Side-chain variants of a minibinder against a YceI family protein

The target was a YceI family protein from Gammaproteobacteria: MLRKKFLLIFASLILLAPLTTQSKEYTGVVAESSKIEFSGVQNRKTAFTGHFKEYEVSADFDSGDLSNSYINVMIELGTLESGSEKRDTKLKKGNWFDIDNTPRSYFKSESIKPVSDGIYEIEGLLEIKGISKPYSFTLEIRELVDLLKLSGNFTINRLDFDLGLGAWKNPDWVKHEVEVEFDITVKKKTE

The starting design was a 90-residue minibinder: SRVYSIEEIRAMFRRHQRKMARKRRRGERIDDWGDFDELAQIMDVADRELARAEARHGPDSPLARQLRELYAQMEAAMRQALRDSLAQHQ

The site combined aromatic and basic side chains. On binder helix 2, Trp33 lay among target Lys86, Arg87, Lys90, Leu91, Trp96, Trp168 and Val174, while Asp37 paired with target Lys90. Binder helix 3 ran past target Trp173 and the target segment from Asn43 to Thr46. All structures and binding effects described here are computed predictions, not measurements. Each round was compared with the baseline, the best design up to that point.

In round 1, variant D44F/R79Q had a predicted affinity similar to the start, which remained the baseline. Binder Phe44 traded a hydrogen bond to the backbone of target Ala167 for packing against target Leu165. Binder Gln79 gave up a salt bridge to target Asp172 but removed a positive charge near target Arg44, so gains and losses may have cancelled.

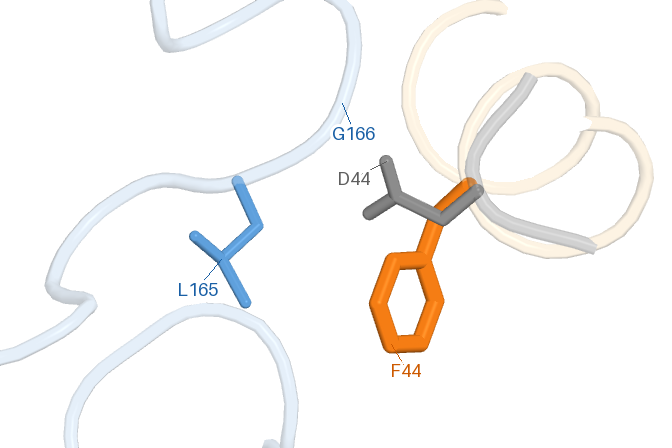
D44F near target Leu165 and Gly166, with the old binder laid onto the new pose, the old side chain gray, the new one orange and target residues blue. Here and below, any dashes link polar atoms that lie close in one sampled model; some don't hold up in repeat predictions, and the text doesn't count them.

Following D44Y/E75H in round 2, the modelled complex was less stable. Binder Asp44 and Glu75 had hydrogen-bonded to target Ala167 and Asn170, respectively. The variant could not be placed reliably, leaving the cause uncertain.

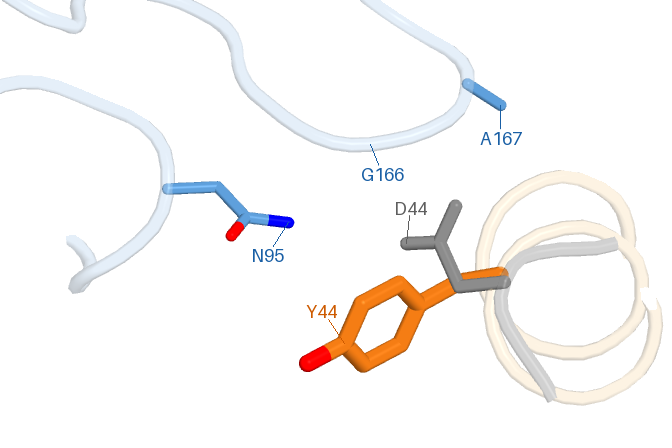
D44Y, laid onto the earlier pose, near target Asn95, Gly166 and Ala167.

In round 3, the predicted effect of M78G/S85V on binding was strongly favorable, and the variant became the baseline. On helix 3, Gly78 surrendered most of methionine's contact with target Trp173, while Val85 rested against target Asn43 where serine had found no steady partner. Binder Asp32 also gained contacts with both target residues. Added packing or relieved crowding could have helped, but the mutations were not separated.

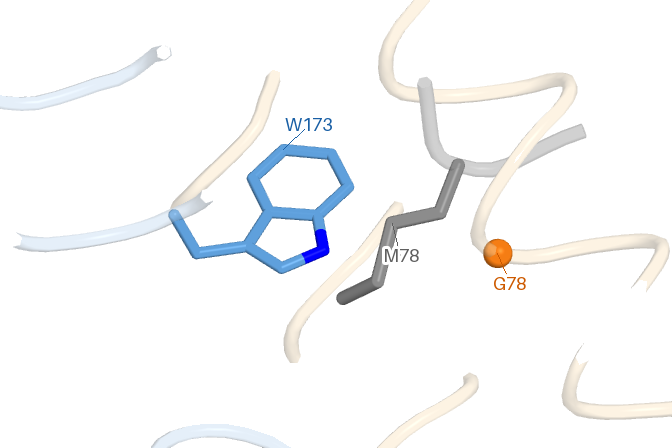
M78G beside target Trp173.

Round 4 evaluated V85S/L86D, and the prediction was unfavorable. Binder Ser85 lost hold of target Asn43, and Asp86 only grazed it, whereas leucine had covered target Asn43 through Lys45. This polar stretch apparently offered useful packing for nonpolar side chains.

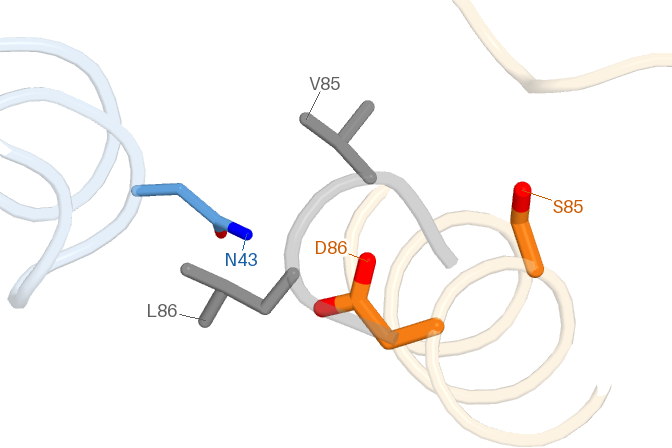
V85S/L86D near target Asn43, with the old binder laid onto the new pose.

In round 5, F36L was computed to be an affinity-reducing change. On helix 2, Phe36 had spanned target Ala167, Trp168 and Trp173. Leucine reached only the last, suggesting that it was too small to cover this patch alone.

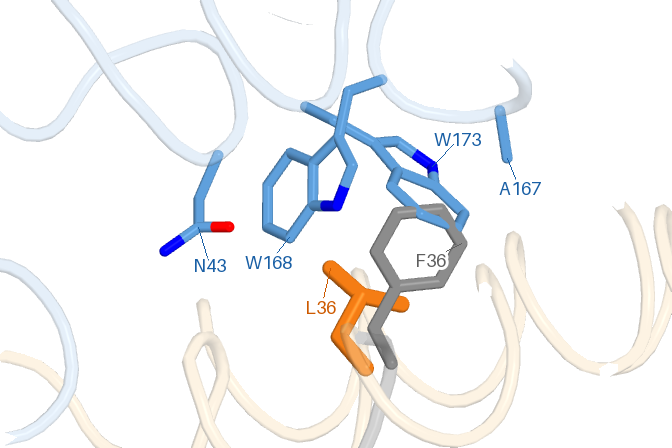
F36L among target Asn43, Ala167, Trp168 and Trp173.

Variant D32S, in round 6, had higher predicted affinity and was carried forward. On helix 2, Ser32 kept the hydrogen bond to target Asn43 and the contact with target Trp173, but lost the bond to target Gln42. The contacts did not explain the gain, although a neutral hydroxyl generally costs less to withdraw from water than a carboxylate.

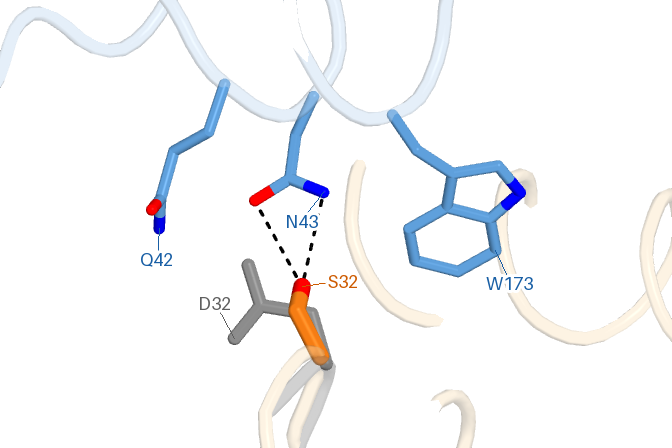
D32S beside target Gln42, Asn43 and Trp173.

Following F36L in round 7, now alongside Ser32, the modelled complex was less stable. Leucine again missed target Ala167 and Trp168, and binder Ser32, Ala81 and Leu82 lost their packing against target Trp173.

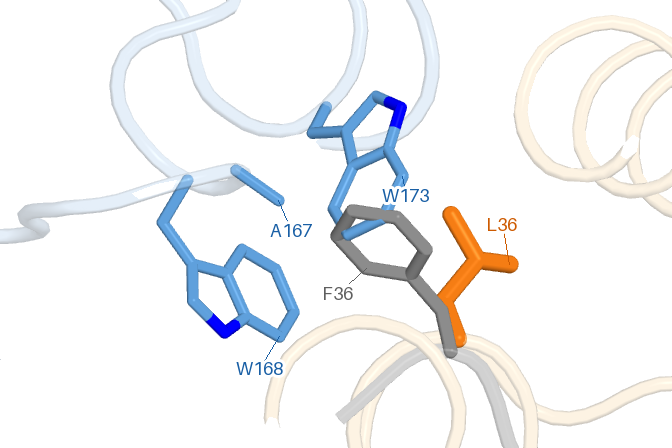
F36L with target Ala167, Trp168 and Trp173.

In round 8, the computed effect of W33G on binding was severely detrimental. Glycine removed the indole that had filled the target pocket and hydrogen-bonded to target Gln42, and it may also have loosened helix 2. No dependable pose emerged, consistent with the loss of an anchor.

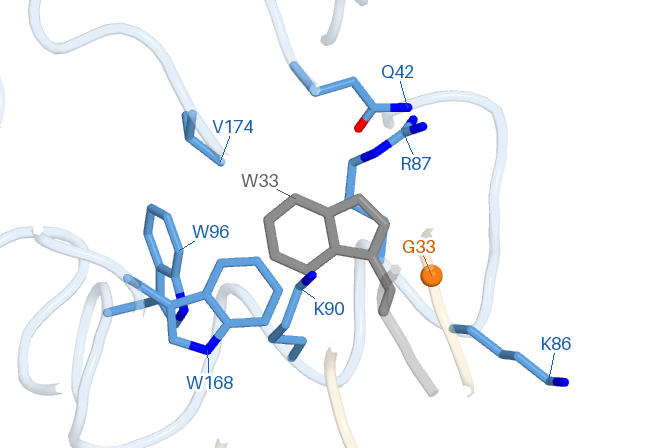
W33G amid target Gln42, Lys86, Arg87, Lys90, Trp96, Trp168 and Val174.

Round 9 assessed D37F/L86Y, and the prediction was strongly unfavorable. Binder Phe37 lay against target Lys90, Lys93 and Trp168 but could not reproduce aspartate's salt bridge or hydrogen bond. Binder Tyr86 shifted from target Asn43 toward Lys45. The lost polar bonds were a plausible cause, though tyrosine may have contributed.

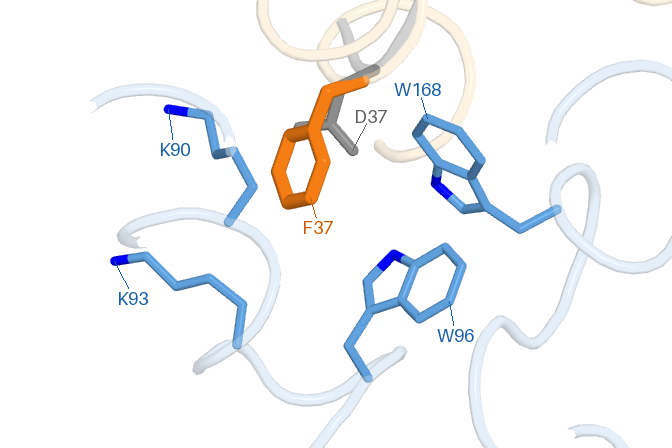
D37F near target Lys90, Lys93, Trp96 and Trp168.

In round 10, D37P was predicted to be an affinity-reducing mutation. Proline still touched target Lys90 and Trp168, but without the salt bridge to the former or the hydrogen bond to the latter. Contact alone seemed insufficient here, and proline can also distort a helix.

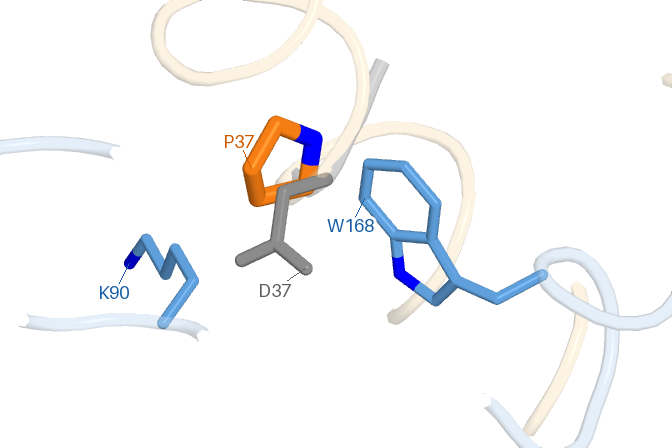
D37P beside target Lys90 and Trp168.

Variant W33H/Q90E, in round 11, had far lower predicted affinity. Binder His33 reached only target Lys86 and Arg87, the pose shifted, and binder Asp37 lost its salt bridge. The binder's terminal residue 90 merely brushed target Lys45 in either form, so the smaller ring was the likelier cause.

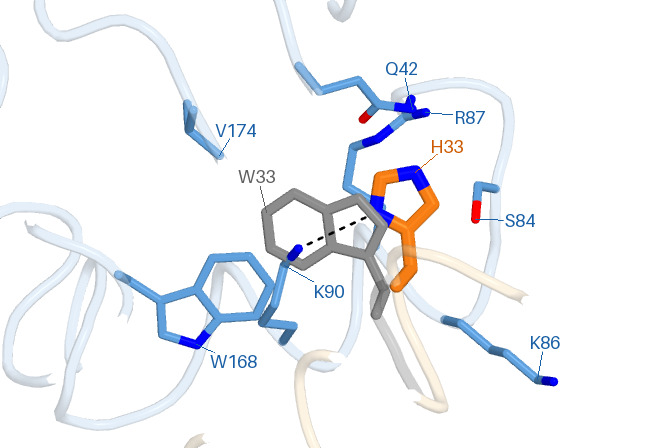
W33H with target residues including Gln42, Lys86, Arg87, Lys90 and Trp168.

Following F36M/V85N in round 12, the modelled complex was much less stable. Binder Met36 retained target Trp173 but lost target Ala167 and Trp168. Binder Asn85 made no lasting contact where valine had met target Asn43 and Trp173. Thinner packing on both helices probably lay behind the decline.

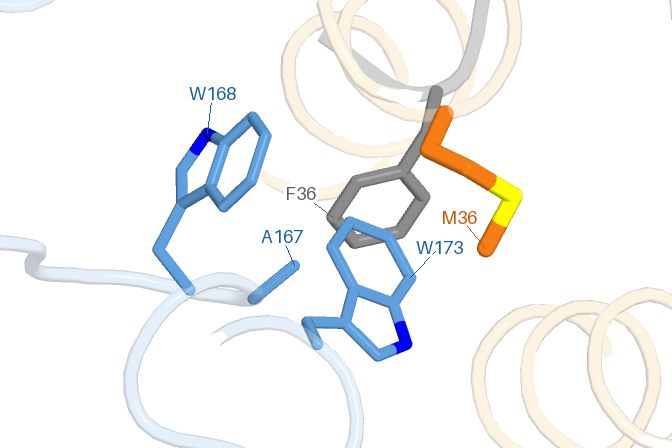
F36M near target Ala167, Trp168 and Trp173.

In round 13, the predicted effect of D44S/V85Y on binding was strongly detrimental. Binder Ser44 preserved the hydrogen bond that aspartate by then made to target Asn95. Binder Tyr85 still met target Asn43 but lost target Trp173, which also parted from binder Ser32 and Ala81. The bulky ring may have fitted poorly, though it was not tested alone.

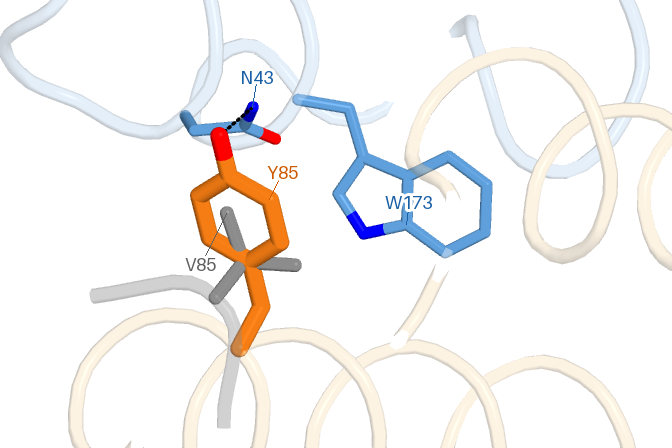
V85Y beside target Asn43 and Trp173.

Round 14 evaluated A81I/H89E, and the prediction was favorable, so both helix 3 mutations entered the baseline. Binder Ile81 offered target Trp173 a larger nonpolar side chain, and Glu89 hydrogen-bonded to target Thr46, which histidine had only skimmed. Binder Leu86 also gained contact with target Lys45. Either mutation could have supplied the benefit.

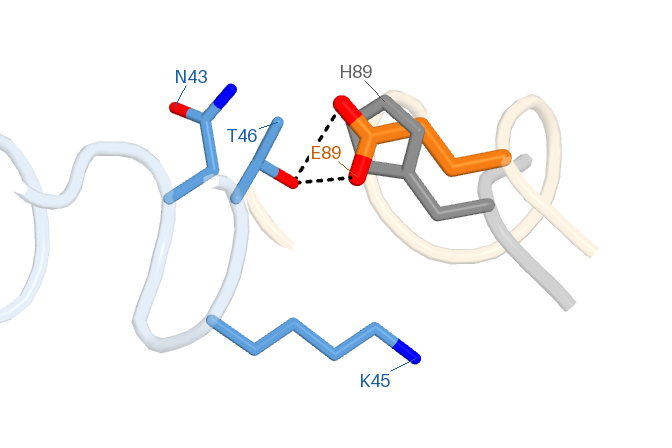
H89E near target Asn43, Lys45 and Thr46.

In round 15, A40L was computed to be an affinity-reducing change. On helix 2, Leu40 engaged target Ala167, Trp168 and Trp173, a patch that alanine had scarcely reached. However, binder Phe36 and Met43 lost target Ala167, and binder Ser32 lost target Trp173, suggesting that leucine competed with its neighbors for space.

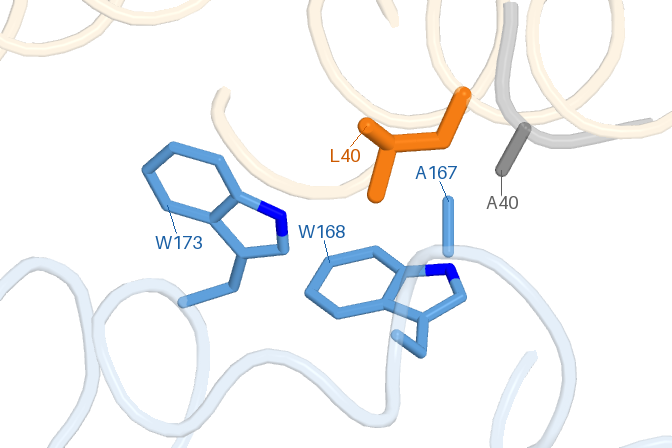
A40L beside target Ala167, Trp168 and Trp173.

Variant F36A/D37N, in round 16, had much lower predicted affinity. Binder Ala36 touched only target Trp173. Binder Asn37 kept the hydrogen bond to target Trp168 but, being neutral, formed no salt bridge with target Lys90. The costs of losing the ring and the charge could not be separated.

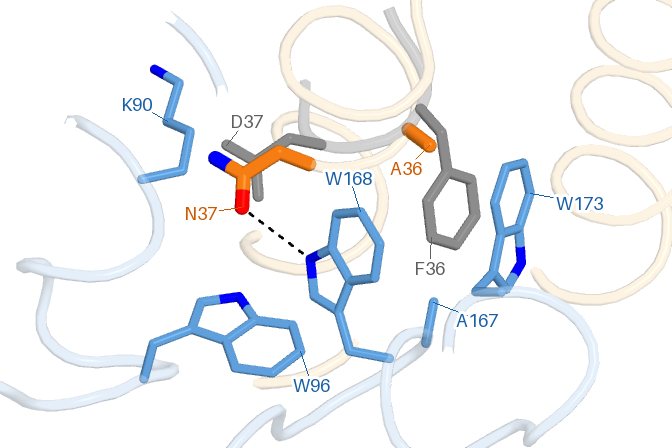
F36A/D37N among target Lys90, Trp96, Ala167, Trp168 and Trp173.

Following G78L/L82Q in round 17, the modelled complex was far less stable. Binder Leu78 added bulk with little target contact. Binder Leu82 had bridged target Asn43, Arg44, Asp172 and Trp173, whereas the polar glutamine held only the last. Losing this link between target loops may have accounted for part of the drop.

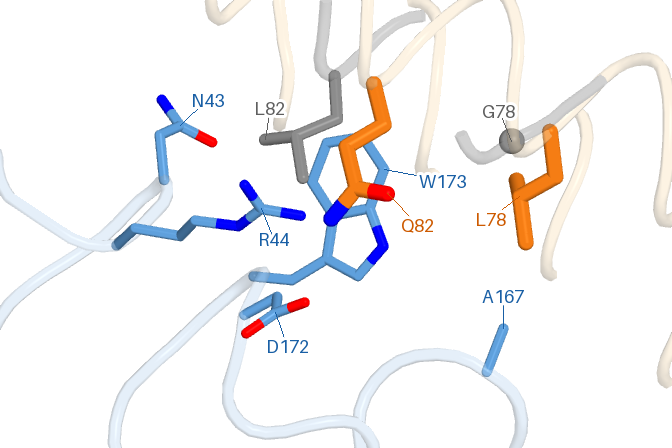
G78L/L82Q near target Asn43, Arg44, Ala167, Asp172 and Trp173.

In round 18, the predicted effect of F36L/A40L on binding was about neutral, and the baseline was retained. Binder Leu36 met target Trp168 and Trp173, while Leu40 covered both and target Ala167. Each mutation had been unfavorable alone, so the smaller residue at 36 probably made room for the larger one at 40, which replaced the missing packing.

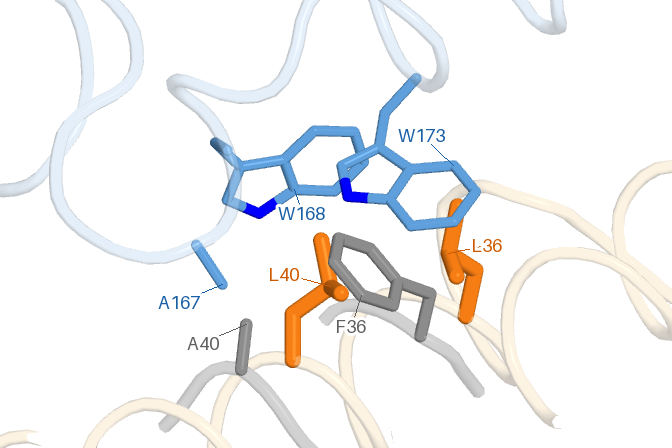
F36L/A40L with target Ala167, Trp168 and Trp173.

The best design, from round 14, carried D32S/M78G/A81I/S85V/H89E. It ranked far above the start in predicted binding and had a confidently modelled interface.

Its sequence was: SRVYSIEEIRAMFRRHQRKMARKRRRGERIDSWGDFDELAQIMDVADRELARAEARHGPDSPLARQLRELYAQMEAAGRQILRDVLAQEQ

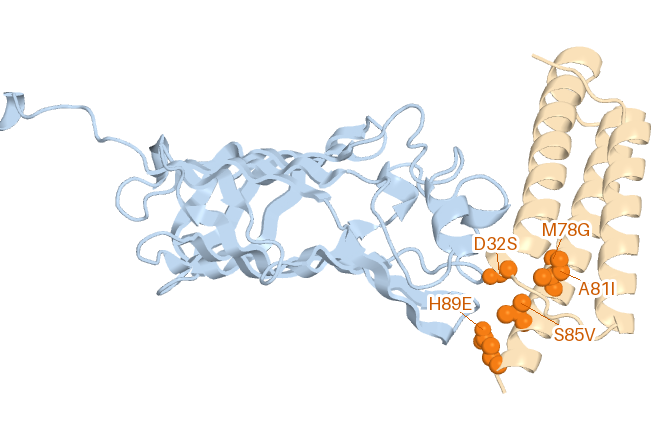
The final complex, with the target pale blue, the binder pale orange and side chains that differ from the start as orange spheres.

On binder helix 2, the predictions favored a large indole at 33 for the pocket lined by target Leu91, Trp96 and Trp168, and an aspartate at 37 to bond with target Lys90 and Trp168. They preferred serine to aspartate at binder position 32. Binder positions 36 and 40 behaved as a pair sharing limited space, with phenylalanine and alanine serving about as well as two leucines.

On binder helix 3, the favored combination placed aliphatic Ile81, Leu82, Val85 and Leu86 against target Trp173 and the target stretch from Asn43 to Lys45. It also included a minimal side chain at 78 and a glutamate at 89 reaching target Thr46, although all these preferences came from paired mutations. The predictions argued against shrinking binder Trp33, removing the charge at 37, or changing the bulk at 36 or 40 without compensation. They also disfavored variants with polar residues at binder positions 82, 85 or 86, or tyrosine at the latter two.